# Binding an Anabaena ADP-ribosyltransferase

A tryptophan on one of the target's helices marks this site, along with a patch of nonpolar side chains and a loop bearing arginine and phenylalanine. The target is an NAD(+)--protein-arginine ADP-ribosyltransferase from Anabaena, and the binder is a 78-residue minibinder. Every structure and binding verdict here is computed, not measured.

Target sequence: MTDQEYLGMIEKLEYILDRKFHGTTAEEKAIYYYFYDYLWLNEDLRLGRYNFHADFISKFLKSLKPYQGKLYRGGYFLLEDLEDNYKIGSEVIWHGFTSASLSEDVAKSFANKADKAGNNFVKTLFLFDSKNAKPVFNLHPLIIGDAKECIFDRDSKFLISDRTSENGLLEIYMKEV

Starting binder: MLLSGGKITFDDLVKALRANVLYAEVDGNTPESRQQHQTSFSEFAARFGLEISPETAKEFFDNAENEDKVRELYEAVQ

Each mutant is compared with the baseline, the best design so far. Changes always refer to binder residues.

## Target W40 and the binder's N-terminus

Q: In helix 1, A16 rests against target W40. In helix 2, R47 forms a salt bridge with target E43. Is A16S/R47F predicted to be harmful or helpful?

A: Very harmful, apparently. No reliable pose emerges. Serine adds polarity beside an aromatic ring and phenylalanine cannot form a salt bridge, so either could be responsible.

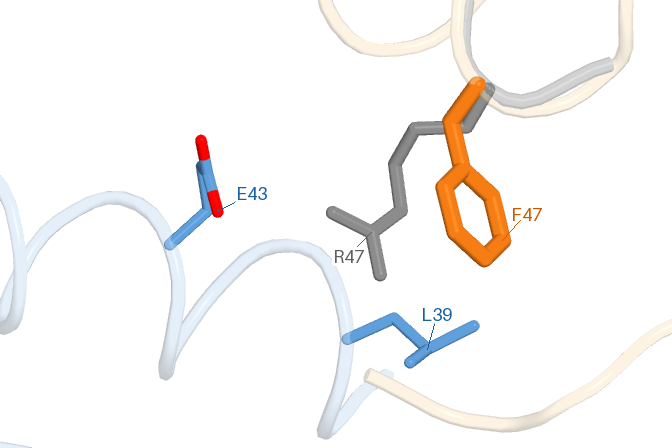
Overlay of R47F near target L39 and E43, with the old side chain gray, the new one orange and target residues blue. Each close-up shows one of several predicted models, with close polar atoms joined by dashes; only those that persist from model to model count as bonds in the text.

Q: L2, in the N-terminal loop, has no steady contact, while N20 in helix 1 touches target W40. Is L2R/N20D predicted to bind tighter, looser or the same?

A: Much looser. The model cannot place this mutant with confidence. Two charges arrive together, and their effects cannot be separated.

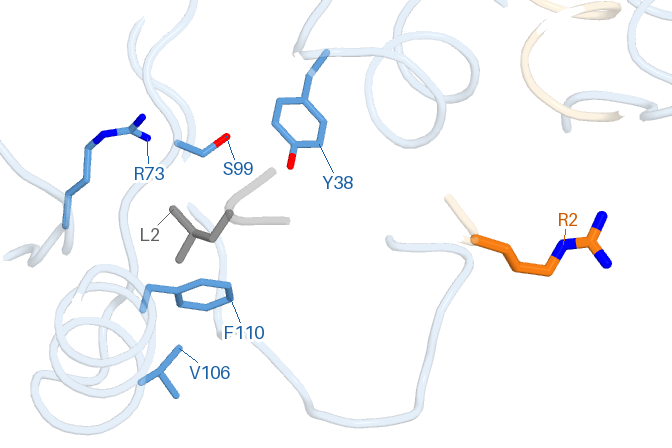
Overlay of L2R near target Y38, R73 and F110.

Q: The binder's M1 lies against target Y38. Does M1H make the binder stickier in the prediction?

A: Yes, stickier, and it becomes the baseline. H1 keeps the Y38 contact, while binder N20 loses its contact with target W40. The histidine ring may suit an aromatic neighbor better than flexible methionine does.

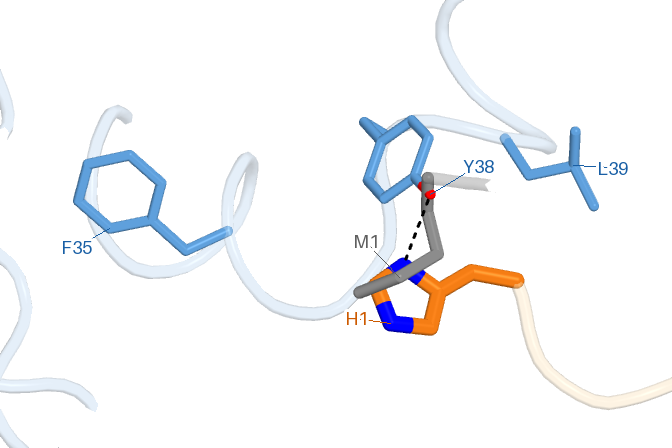
Overlay of M1H with target F35, Y38 and L39.

## Along the two contact helices

Q: D27 in helix 1 sits against target F52. Going by the prediction, should D27V be avoided?

A: Yes, predicted binding drops sharply, with no dependable pose. Valine might seem a natural partner for phenylalanine, so the contact alone does not explain this.

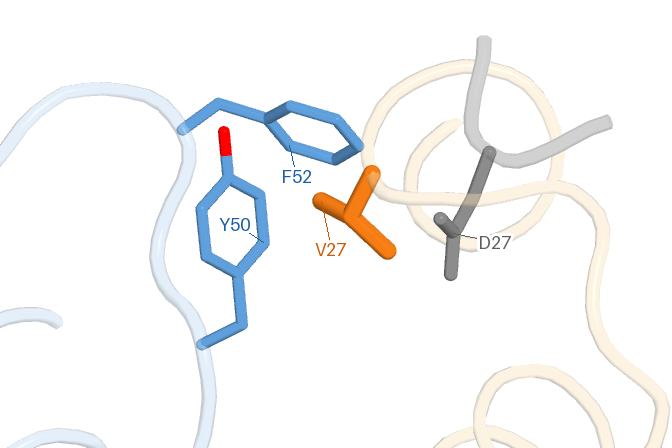
Overlay of D27V near target Y50 and F52.

Q: K15 in helix 1 leans on target L17. Up, down or flat: predicted binding after K15L?

A: Far down, and the placement becomes uncertain. Lysine may suit this spot because its long stem can touch leucine while its charged tip stays in water.

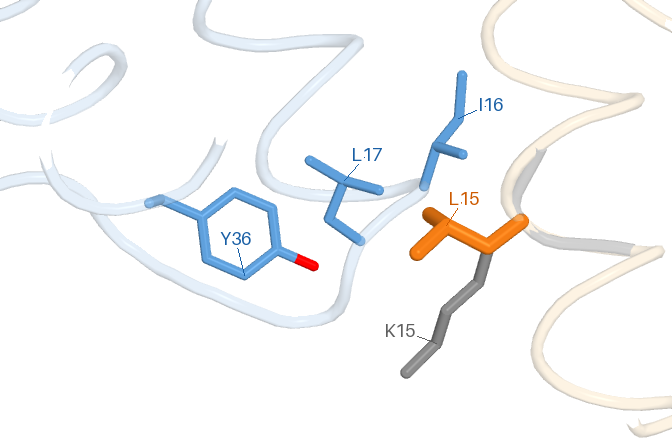
Overlay of K15L near target I16, L17 and Y36.

Q: A19 in helix 1 only grazes target L13 and I16. Does the model find A19N harmful or helpful?

A: Very harmful, apparently. It finds no convincing pose. A polar amide probably fits poorly against nonpolar side chains that offer it no hydrogen bonds.

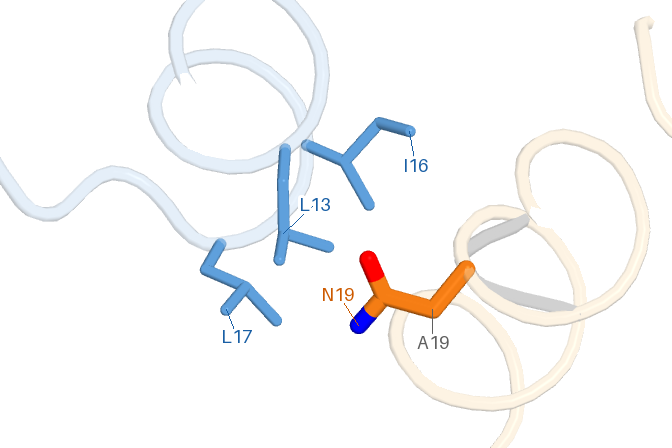
Overlay of A19N near target L13, I16 and L17.

Q: Binder R47 pairs with target E43. What is the predicted verdict on R47A: tighter, looser or the same?

A: Much looser, with no trustworthy pose. Alanine has neither the reach nor the charge to pair with glutamate. This single change suggests the salt bridge matters, which may also help explain A16S/R47F.

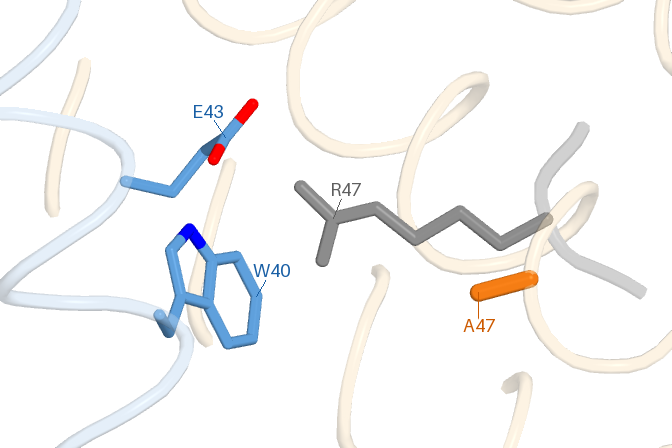
R47A with target W40 and E43.

Q: K15 touches target L17, and F44 in helix 2 packs against target W40. Is K15G/F44Y expected to be stickier?

A: No, far less sticky, and no pose is well supported. Glycine removes a contact and can weaken a helix, while tyrosine adds a hydroxyl near the tryptophan. Neither can be singled out.

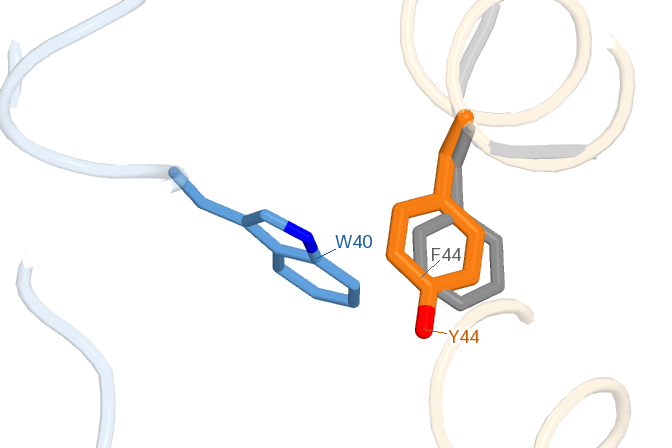
Overlay of F44Y beside target W40.

Q: A19 makes only glancing contact with target L13 and I16. Should A19T be avoided?

A: No, it boosts predicted binding and joins M1H in the baseline. T19 now packs against L13. Threonine is compact and carries a methyl group, so it may fill a small nonpolar gap that asparagine's amide does not suit.

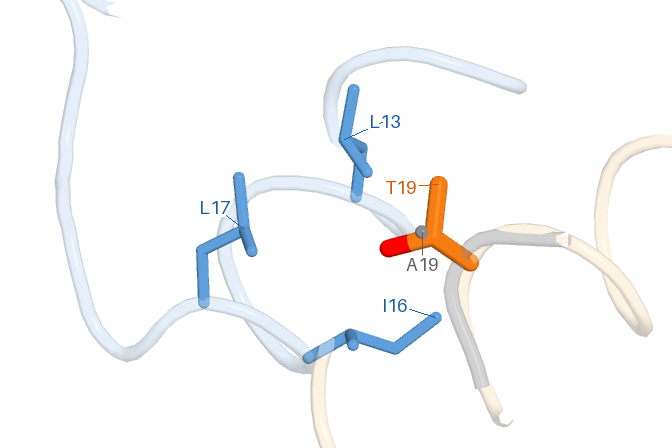
A19T with target L13, I16 and L17.

## Facing the target's R49 to F52 loop

Q: Binder D27 still touches target F52. Does predicted binding go up, down or stay flat after D27K?

A: Far down, and the binder has no clear placement. Like valine, lysine removes the negative charge, which hints that the charge or aspartate's compact polar shape matters.

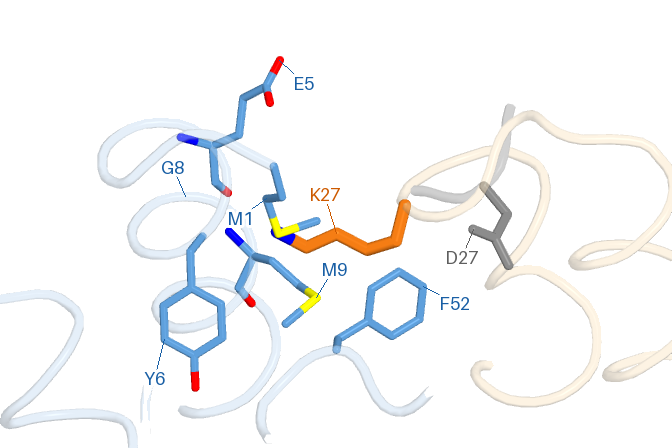
Overlay of D27K near target E5, M9 and F52.

Q: In helix 2, H37 brushes target F52, and the binder's own E43 forms a salt bridge with target R49. Is H37Y/E43D predicted to be harmful or helpful?

A: Helpful, apparently, and both changes enter the baseline. Y37 lightly touches target Y50 and F52, and D43 keeps the bridge to R49. A larger ring or a shorter acid could improve the fit, but neither is tested alone.

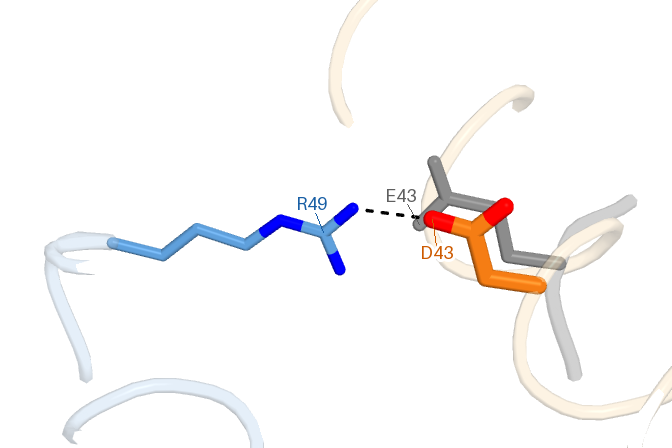
E43D with target R49.

Q: D27 contacts target F52, while F48 in helix 2 has no lasting target contact. Is D27K/F48Y modelled as tighter, looser or the same?

A: Much looser. K27 lies against target Y50 and F52, binder T19 gains a contact with target W40, and Y48 finds no steady partner. These contacts do not explain the loss, though the earlier D27K result makes lysine a suspect.

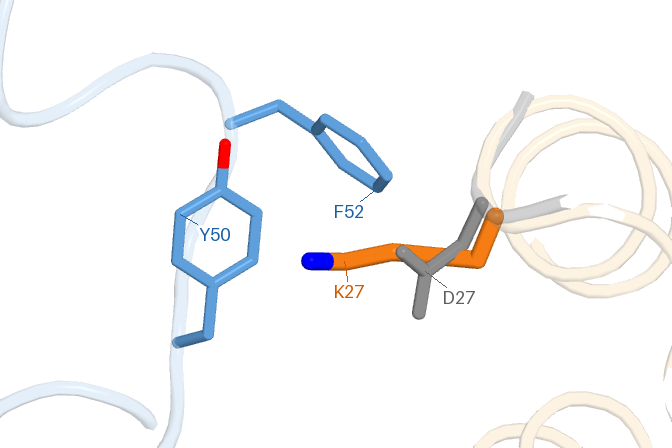
D27K with target Y50 and F52.

## Around the rim of the interface

Q: Binder L2 has no regular partner on the target. Does L2E make the binder stickier in the model?

A: No, far less sticky. E2 just brushes target Y38, and the pose shifts. A charge here may disturb how the N-terminal loop sits, which would also fit the L2R/N20D result.

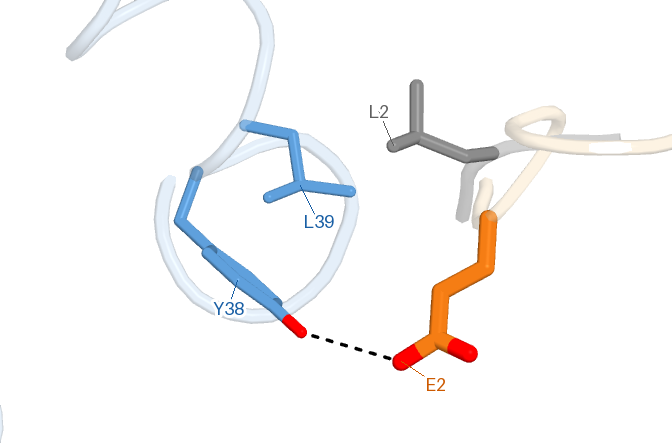
Overlay of L2E with target Y38 and L39.

Q: D27 rests on target F52 in a baseline that now includes H37Y/E43D. Should D27K alone be avoided here?

A: Yes, predicted binding drops steeply, with no reliable pose. The lysine is thus enough to cause a large loss on this baseline, without F48Y.

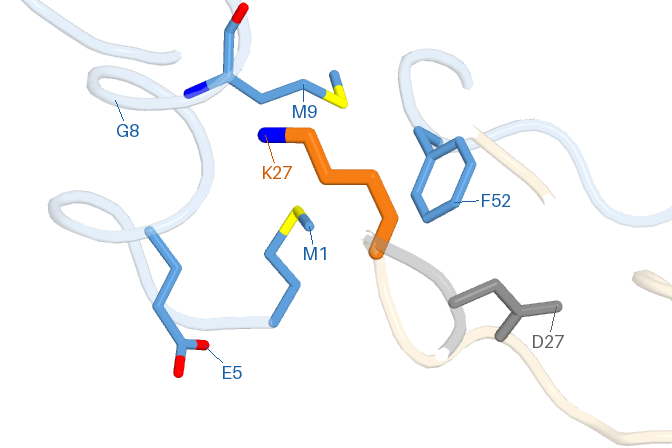
Overlay of D27K near target E5, M9 and F52.

Q: Q36 in helix 2 makes no steady contact with the target. Up, down or flat: computed binding after Q36I?

A: Far down, and the model settles on no pose. Contacts offer no explanation. Branched, nonpolar isoleucine may disturb the binder's own structure.

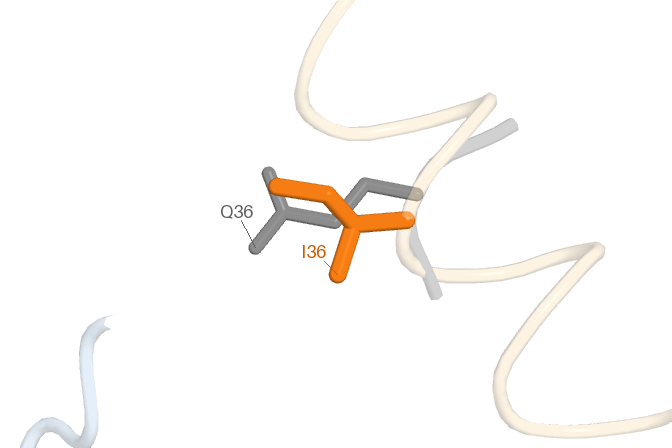
Overlay of Q36I, with no target residue close enough to draw.

Q: Binder N20 no longer has a steady target contact. Is N20Q predicted to be harmful or helpful?

A: Neither, apparently, so the baseline stays. Q20 reaches target W40, and binder A16 packs against it too. Added contact with this ring need not improve predicted binding.

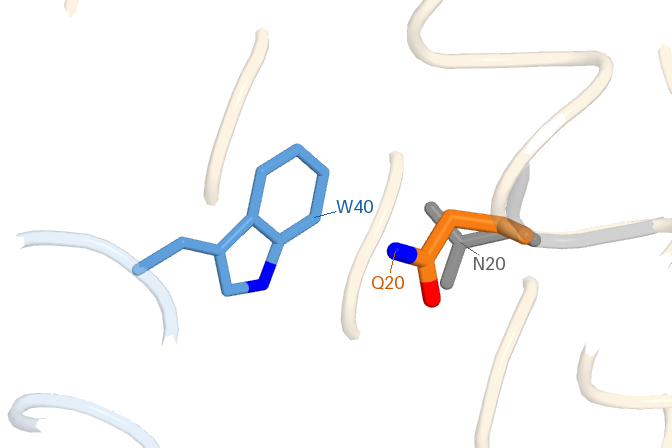
N20Q beside target W40.

## What this target wants

The best design carries M1H/A19T/H37Y/E43D. It has a confidently modelled interface and far better predicted binding than the start.

Best binder: HLLSGGKITFDDLVKALRTNVLYAEVDGNTPESRQQYQTSFSDFAARFGLEISPETAKEFFDNAENEDKVRELYEAVQ

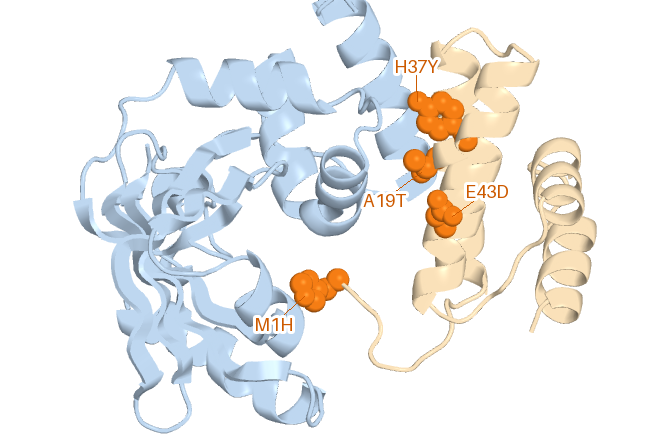
The whole final complex, with the target pale blue, the binder pale orange and the changed side chains as orange spheres.

The predictions favor a helix 1 that covers the target's nonpolar patch. Binder L22 packs against target M9, K12, L13 and I16. Binder Y23 and V26 meet target M9 and F52, and Y23 also hydrogen-bonds to target H53. Binder R18 rests on target I16. These positions are never varied, so their roles come from the modelled structure alone. Among those tested, the preferences are lysine at 15, compact threonine at 19 and aspartate at 27.

On helix 2, the favored design has R47 paired with target E43, an acid at binder position 43 paired with target R49, and aromatic F44 against target W40. Y37 and D43 are supported only as a pair. Histidine is preferred to methionine at binder position 1, where it lies against target L39 in the final model.

The predictions argue against removing R47, and against leucine at 15, asparagine at 19, and valine or lysine at 27. They also disfavor L2E and Q36I, so a position without steady target contact is not necessarily free to change.